Designing a nanobody against the RCK domain of a human potassium channel

A protein surface that mixes oily side chains with charged ones poses a double problem: a binder has to cover the nonpolar parts without stripping water from charges that it cannot pair. The site studied here, on the RCK N-terminal domain of human potassium channel subfamily T member 1, was such a surface.

Target sequence: EKHVVLCVSSLKIDLLMDFLNEFYAHPRLQDYYVVILCPTEMDVQVRRVLQIPLWSQRVIYLQGSALKDQDLMRAKMDNGEACFILSSRNEVDRTAADHQTILRAWAVKDFAPNCPLYVQILKPENKFHVKFADHVV

Starting nanobody: EVQLVESGGGLVQPGGSLTLSCAASGSGYTIDYAAWYRQAPGKKRELVAGIGLRGSTFYMDSVKGRFTISRDNAKNSVYLQMNSLRAEDTAVYYCAAPITGSTDDDLYWGQGTLVTVSS

The two are predicted to dock like this:
């Protein structure tokens, strides 16, 4: 079974929906699982959306940190088809957020050096996920 | 309780070298991933270098080629060798490592060690 890992510091509903809608818009990706690795507990809006049958069959939420080896093992990062490290567009301290993203990217690269890694340094998220699907290599 | 203790800071002339150390202590805690950050006066804390459990090392561009991060797992310690130091490297340097437990992405931080690069 094929999967990708989505790493975030906190998962807001806007980020989730942008990613899922763009990712699953591509027919060749419809059988993929999305494993979300996020250190905080799901907020209410995200929990509600992930219970919808459209998403609940393919999207898995793992509470954990990309900075911890055991959590990367739980996400099966070493067997993933790709890893996405995304940030919220509403970060107050954009420099601190980018440094957290870089740290996670470094940790994933240490754990799974052959996993394709897609890292967002705070940019508008529109269309970003379409580019990723078009470049699944 | 987990503590990270940095040492090795001091006053050094431009072009000089220092080695910083970070020792972790606490029941059952071992460093998985570790990073060095620094905070210069009037600036935000910034990432400098990182080292993974499997030995991969990573550096921000501003220090690449001049700084070397390493670890000694037997001593539960991480080091930062700083060479060719410049005035802009003056900062308090902090060691950071992930908090134990699967539900938290926060970092343990040390108290910091001051590095001053001045003529």
């Amino acid at each position: 079974e094929k999967h990708v890992v989505l790493c975030v510091s906190s998962l807001k509903i806007d980020l989730l929906m942008d990613f899922l809608n763009e990712f699953y818009a591509h027919p060749r990706l419809q059988d993929y699982y999305v494993v979300i690795l996020c250190p905080t507990e799901m907020d209410v809006q995200v929990r509600r959306v992930l219970q919808i049958p459209l998403w609940s069959q393919r999207v898995i939420y793992l509470q954990g940190s990309a900075l911890k080896d055991q959590d990367l093992m739980r996400a099966k990062m070493d067997n993933g088809e790709a890893c996405f490290i995304l940030s919220s567009r509403n970060e107050v301290d954009r420099t601190a957020a980018d440094h957290q993203t870089i740290l996670r990217a470094w940790a994933v690269k240490d754990f799974a050096p052959n996993c394709p890694l897609y890292v967002q340094i705070l940019k508008p998220e529109n269309k970003f996920h379409v580019k990723f699907a078009d470049h699944v290599v | 309780e987990v503590q990270l203790v940095e040492s090795g800071g001091g006053l050094v002339q431009p072009g000089g070298s220092l080695t910083l150390s970070c020792a972790a202590s606490g029941s059952g805690y071992t460093i998985d991933y570790a990073a060095w950050y620094r905070q210069a006066p009037g600036k935000k804390r910034e990432l400098v270098a990182g080292i993974g459990l499997r030995g991969s090392t990573f550096y921000m561009d501003s220090v690449k080629g001049r700084f070397t991060i390493s670890r000694d797992n037997a001593k539960n310690s991480v080091y930062l060798q700083m060479n060719s130091l410049r005035a802009e490297d003056t900062a308090v340097y902090y060691c950071a490592a992930p908090i134990t437990g699967s539900t938290d992405d926060d970092l343990y931080w040390g108290q910091g060690t001051l590095v001053t690069v001045s003529s």

All structures and outcomes were computed rather than measured, with each effect based on how a structure prediction model scored the interface. Residues are numbered sequentially along each chain, without an antibody scheme. Every trial began from the best design so far, called the parent sequence.

At the start, the binder's Tyr33, in the first binding loop (CDR1), lay against target Leu103, Trp106 and Ala107, with framework Leu47 and Met60 along the same helix. CDR2 engaged target Asp69 and Asp110, while CDR3 reached target Leu67 and Lys68.

Trial 1. D32N+L53R+S56G+F58Y scored about level with the parent sequence and was not kept. In CDR2, Gly56 gave up the serine's side-chain hydrogen bond to target Asp110, while Tyr58 added one to that residue's backbone. Binder Arg53 lost the leucine's packing against target Asp69. These gains and losses may have cancelled.

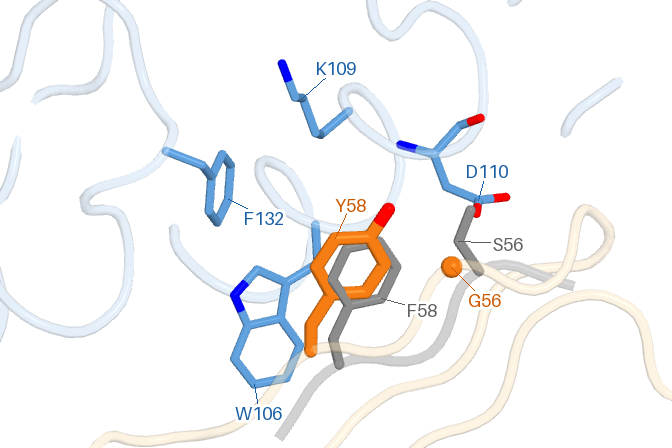
F58Y and S56G near target Trp106, Lys109, Asp110 and Phe132, with old side chains gray, new ones orange and target residues blue. These views use one predicted model apiece and draw its polar contacts as dashes; the discussion ignores those that don't recur across predictions.

Trial 2. With L53I+Y59V+G101E+L107I, computed binding hardly moved, and the parent sequence stayed. The binder shifted, and its Ile107 in CDR3 settled against target Leu67 and Gln100. However, binder positions 53 and 54 both lost their backbone hydrogen bonds to target Asp110, possibly offsetting the new packing. Binder Val59 and Glu101 found no lasting partner on the target.

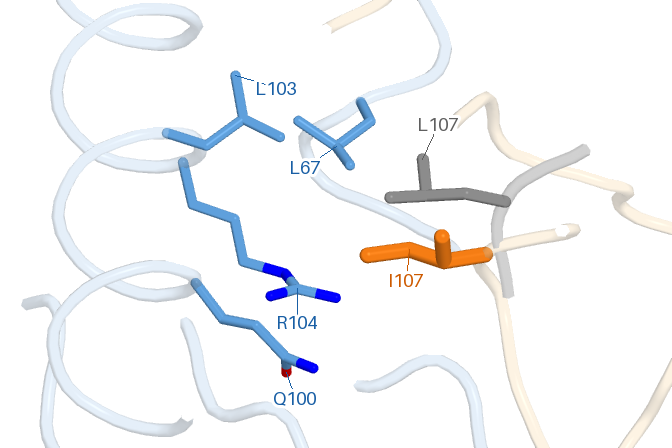
L107I beside target Leu67, Gln100, Leu103 and Arg104.

Trial 3. F58Y+I99L+T100S+G101D scored far below the parent sequence and was dropped. Binder Tyr58 traded contact with target Asp110 for Phe132. In CDR3, Leu99 kept a backbone hydrogen bond to target Lys68 and Ser100 added another. Elsewhere, binder Tyr33 left target Leu103, and binder Lys44 lost its salt bridge to target Asp93. These mixed rearrangements did not clearly explain so large a fall.

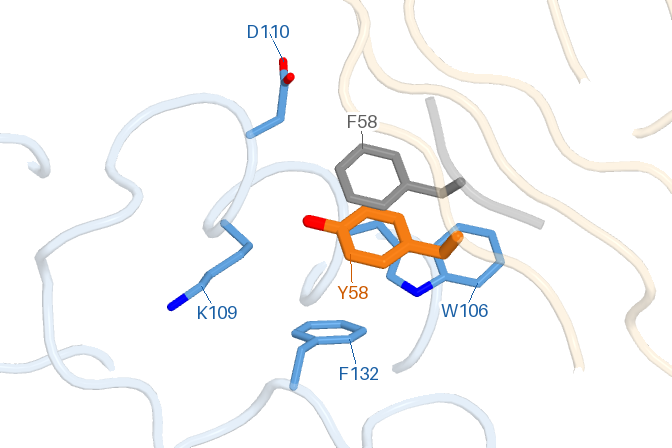
F58Y with target Trp106, Lys109, Asp110 and Phe132.

Trial 4. Y33V+P98Y+G101D+D105M sent computed binding sharply down and was discarded. The binder could not be placed reliably, so only the old contacts offered clues. Its Pro98 had rested on target Leu67 and Lys68, and its Asp105 had formed a hydrogen bond to target Ser65 and a salt bridge to Arg104. Methionine cannot replace that charge pair, but no single change could be blamed.

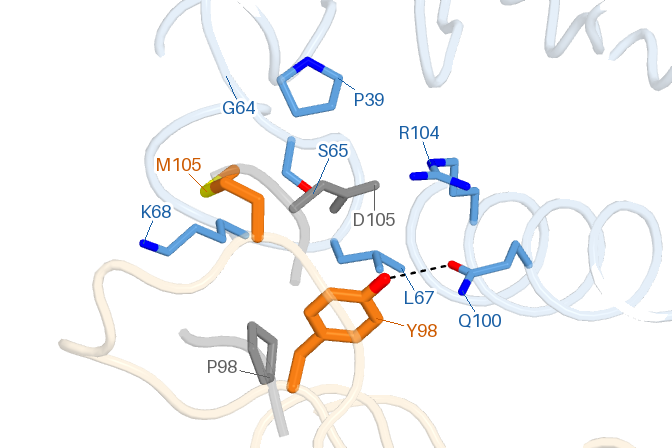
D105M and P98Y with target residues including Pro39, Ser65, Leu67, Lys68 and Arg104.

Trial 5. Y33V+L53R+F58L+T100S scored below the parent sequence, which was retained. Binder Val33 still touched target Leu103 and Ala107 but no longer reached Trp106. Binder Leu58 kept target Trp106 and gained Ile102, while losing Lys109 and Asp110. Shrinking two aromatic residues together may have cost more than was gained by a new salt bridge from binder Arg53 to target Asp69.

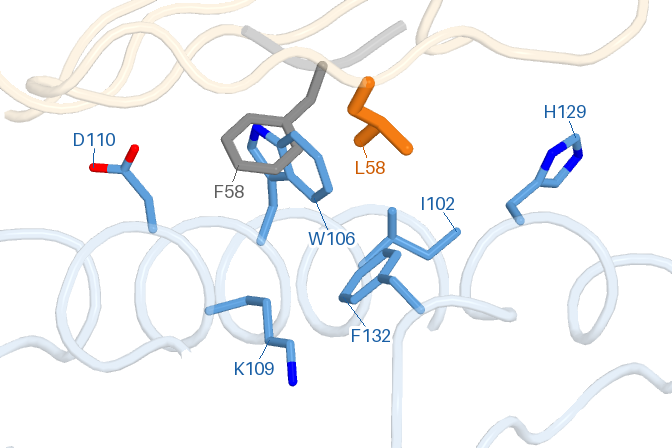
F58L among target Ile102, Trp106, Lys109, Asp110, His129 and Phe132.

Trial 6. G101D alone left computed binding essentially unchanged and was not adopted. Neither glycine nor aspartate at this CDR3 position held a steady contact with the target. The change was therefore unlikely to have caused the falls in trials 3 and 4 by itself.

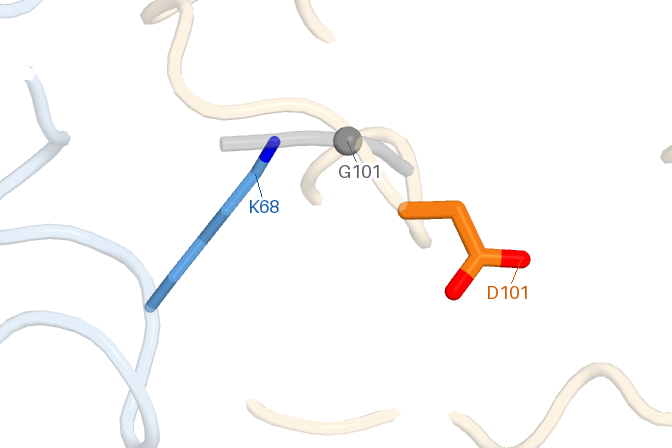
G101D and target Lys68.

Trial 7. Y29F+D32F+Y33I+S102T scored roughly level with the parent sequence, which remained in place. Where binder Asp32 had only grazed the surface, Phe32 lay against target Leu67, Lys68, Asp69, Leu72, Ala107 and Phe111. Binder Ile33 exchanged target Trp106 for Leu67, and binder Thr102 hydrogen-bonded to target Lys68. Meanwhile, binder Leu53 lost its packing and Arg54 its salt bridge with target Asp69, so CDR1 may have gained at the expense of CDR2.

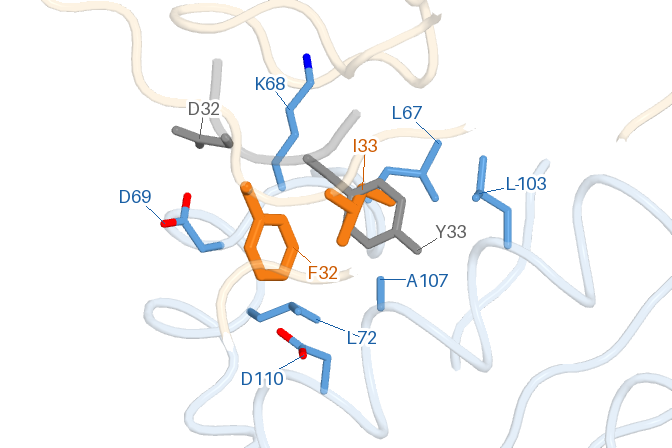
D32F and Y33I with target residues including Leu67, Asp69, Leu72, Leu103 and Ala107.

Trial 8. After L53R+P98G+T103P+L107P, computed binding was about the same, and the changes were set aside. Binder Gly98 only brushed target Leu67 and Lys68, where proline had packed, and binder Pro103 lost the threonine's contact with target Gln63. Binder Arg53 lay against target Asp69 but lacked the backbone bond to Asp110. The contacts did not show why these losses were tolerated.

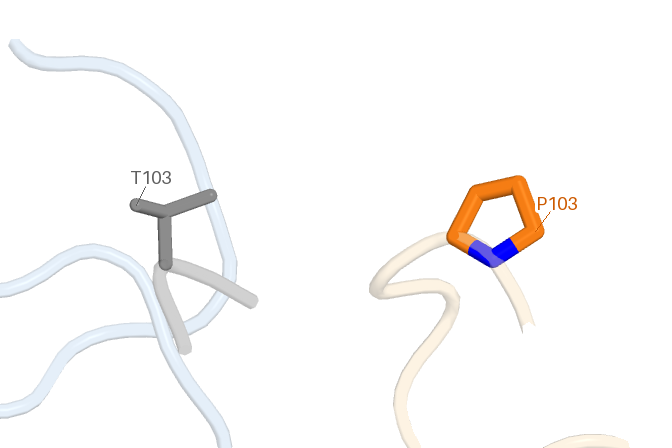
T103P, with the old binder laid onto the new pose and no target residue close enough to draw.

Trial 9. D32E+Y33V+S56G+T57A scored above the parent sequence and replaced it. Binder Glu32, one carbon longer than aspartate, hydrogen-bonded to the backbone of target Asp69, and binder Val33 sat against target Leu67 and Ala107. Binder Gly56 kept the backbone bond to target Asp110, while binder Ala57 stayed out of contact. In CDR3, Leu107 now met target Leu103 and Asp105 bonded to target Gln100. Glutamate's reach may have helped, but the gain belonged to the whole set, especially as Y33V had also appeared in two lower-scoring designs.

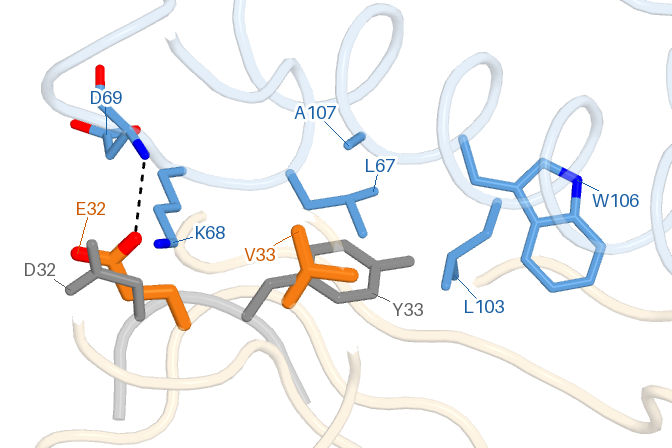
Y33V and D32E beside target Leu67, Lys68, Asp69, Leu103, Trp106 and Ala107.

Trial 10. F58Y by itself scored on a par with the new parent sequence and was not carried forward. The binder's ring stayed against target Trp106 and Phe132, although contact with Lys109 lapsed. The added hydroxyl apparently offered little beyond the aromatic packing that phenylalanine already supplied.

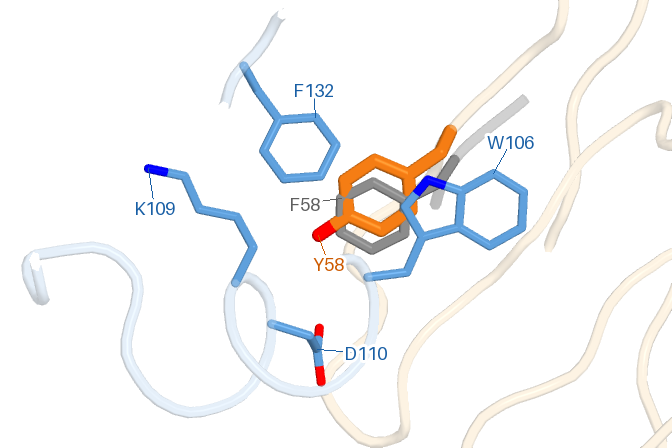
F58Y near target Trp106, Lys109, Asp110 and Phe132.

Trial 11. With G52Y+R54H+F58L+I99D, computed binding went down steeply, and the parent sequence stood. Binder Tyr52 put a large ring against target Trp106, Ala107 and Asp110, where glycine had taken little room. Binder His54 replaced the salt bridge to target Asp69 with a hydrogen bond, and binder Leu58 lost target Phe132. The pose moved, and binder Leu53 lost its backbone bond to target Asp110. Crowding of CDR2 was a plausible cause, though not an isolated one.

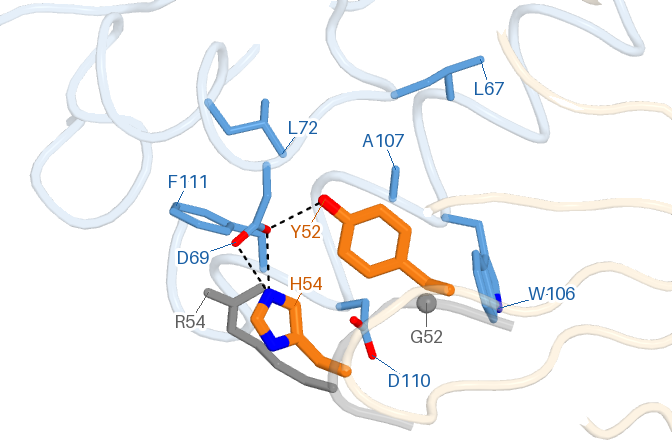
R54H and G52Y with target residues including Asp69, Trp106, Ala107, Asp110 and Phe111.

Trial 12. G50M moved computed binding slightly up and entered the parent sequence. Glycine at this CDR2 position had scarcely reached target Trp106, whereas methionine nestled among target Ile102, Leu103, Trp106 and Phe132. Its flexible, nonpolar side chain probably filled spare room over this hydrophobic patch. Binder Leu47 lost target Ile102 and Trp106 at the same time, which may explain why the gain was small.

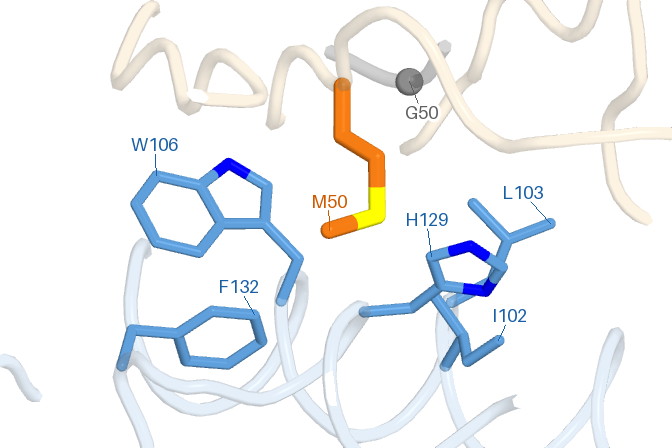
G50M among target Ile102, Leu103, Trp106, His129 and Phe132.

Trial 13. Y29F made no appreciable difference to computed binding and was left out. This CDR1 position had no persistent target contact with either ring, so the missing hydroxyl presumably mattered little to the interface.

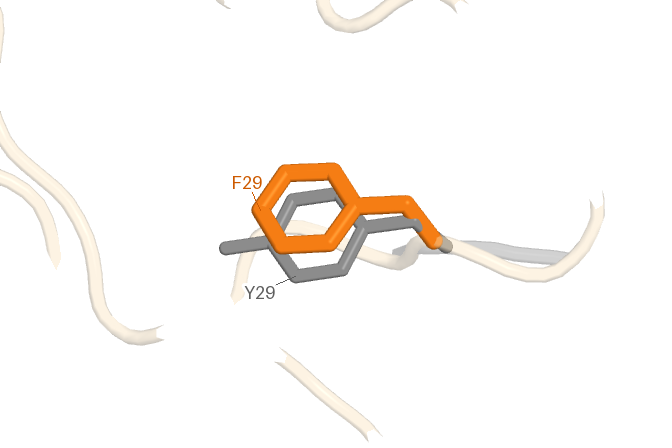
Y29F, with no target residue near enough to draw.

Trial 14. A34I scored about even with the parent sequence and was not kept. Like alanine before it, the larger isoleucine in CDR1 only skimmed target Leu103. Extra hydrophobic bulk at this position brought no new packing of its own.

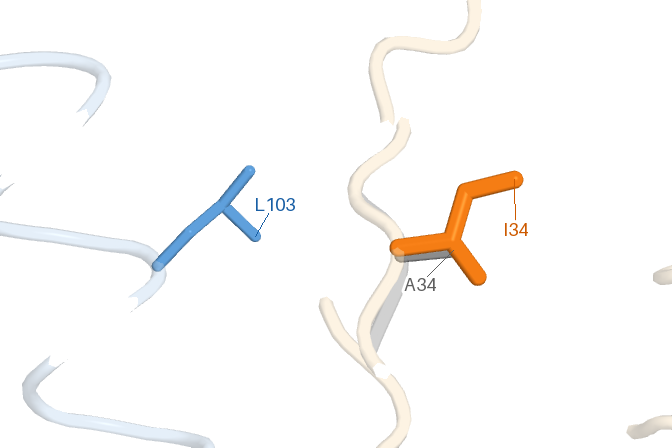
A34I and target Leu103.

Trial 15. Under E32Y+L53R+F58Y+G101R, computed binding went down, so the parent sequence was unchanged. Binder Glu32 had by now been forming a salt bridge with target Lys68 as well as its bond to the Asp69 backbone. Binder Tyr32 lay against target Leu67 and Lys68 but made neither interaction. Binder Arg53 also lost packing on target Asp69, and binder Asp105 let go of target Pro39, Ser65 and Leu67. Any of these losses could have contributed.

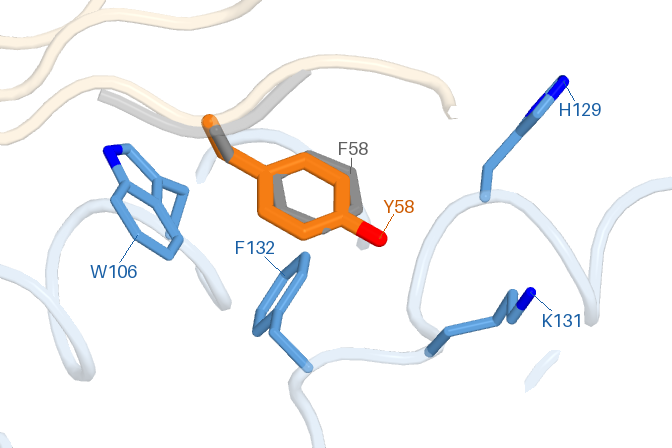
F58Y with target Trp106, His129, Lys131 and Phe132.

Trial 16. R54L+P98A+S102T+D104S scored slightly above the parent sequence and was carried forward. Binder Leu54 gave up the salt bridge to target Asp69 but preserved the backbone bond to Asp110 and the packing on Phe111, suggesting that the charge was dispensable here. Binder Ala98 still touched target Leu67, while binder Thr102 and Ser104 made little or no contact. New packing of binder Val33 on target Leu67 and binder Ala35 on target Leu103 may have tipped the balance.

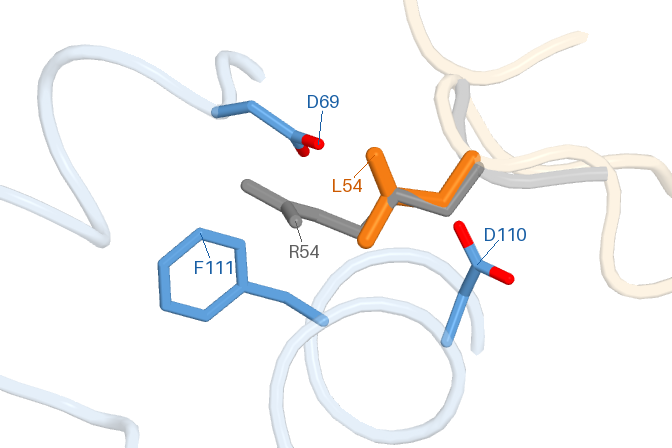
R54L beside target Asp69, Asp110 and Phe111.

Trial 17. G56F+F58Y+A98M+T100D scored far below the parent sequence and was rejected. Binder Phe56 added packing on target Asp110, binder Met98 extended to target Gln100 and Leu103, and binder Asp100 formed a salt bridge with target Lys68. Yet binder Glu32 lost its hold on target Lys68 and the Asp69 backbone. The larger side chains may have disturbed the existing fit, although the contacts alone did not account for the size of the drop.

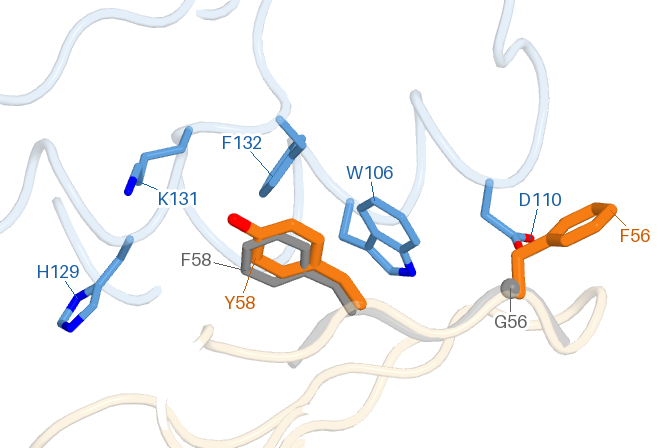
F58Y and G56F near target Trp106, Asp110, His129, Lys131 and Phe132.

The best design was that of trial 16, which also carried the changes from trials 9 and 12, giving D32E+Y33V+G50M+R54L+S56G+T57A+P98A+S102T+D104S. It scored far above the starting nanobody, and its interface was predicted with confidence.

Final nanobody: EVQLVESGGGLVQPGGSLTLSCAASGSGYTIEVAAWYRQAPGKKRELVAMIGLLGGAFYMDSVKGRFTISRDNAKNSVYLQMNSLRAEDTAVYYCAAAITGTTSDDLYWGQGTLVTVSS

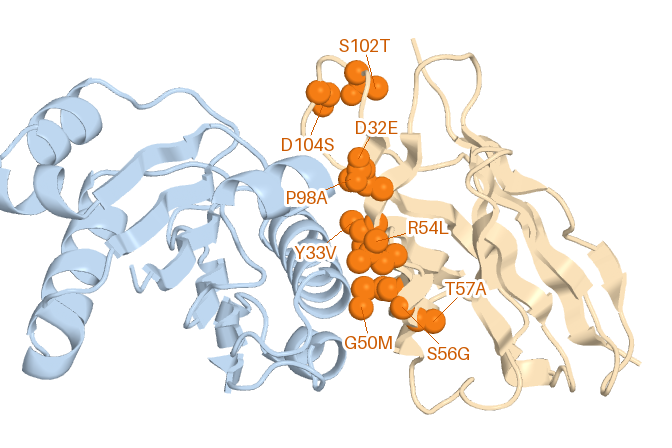
The final complex, with the target pale blue, the binder pale orange and side chains that differ from the start as orange spheres.

The predictions favored nonpolar cover over target Leu67, Ile102, Leu103, Trp106, Ala107 and Phe132. The binder supplied it with a compact Val33, a flexible Met50, an aromatic ring at 58, and Ala35, Ala98 and Leu107. Only G50M raised computed binding when tried on its own. The framework extended this surface, with Tyr37 and Trp109 on target His99, and Leu47 and Met60 on target His129.

At the polar rim, the predictions favored glutamate at binder position 32, reaching the backbone of target Asp69, and a CDR2 whose Leu53, Leu54 and Gly56 offered backbone hydrogen bonds to target Asp110. Binder Lys44 and Asp105 paired with target Glu125 and Lys68, respectively. The predictions disfavored combinations that put large rings in place of binder Gly52 or Gly56, enlarged position 98 or reduced Phe58 to leucine, although none of these was tested alone. Single changes at binder positions 29, 34 and 101 offered nothing, and an added salt bridge was no guarantee of better computed binding.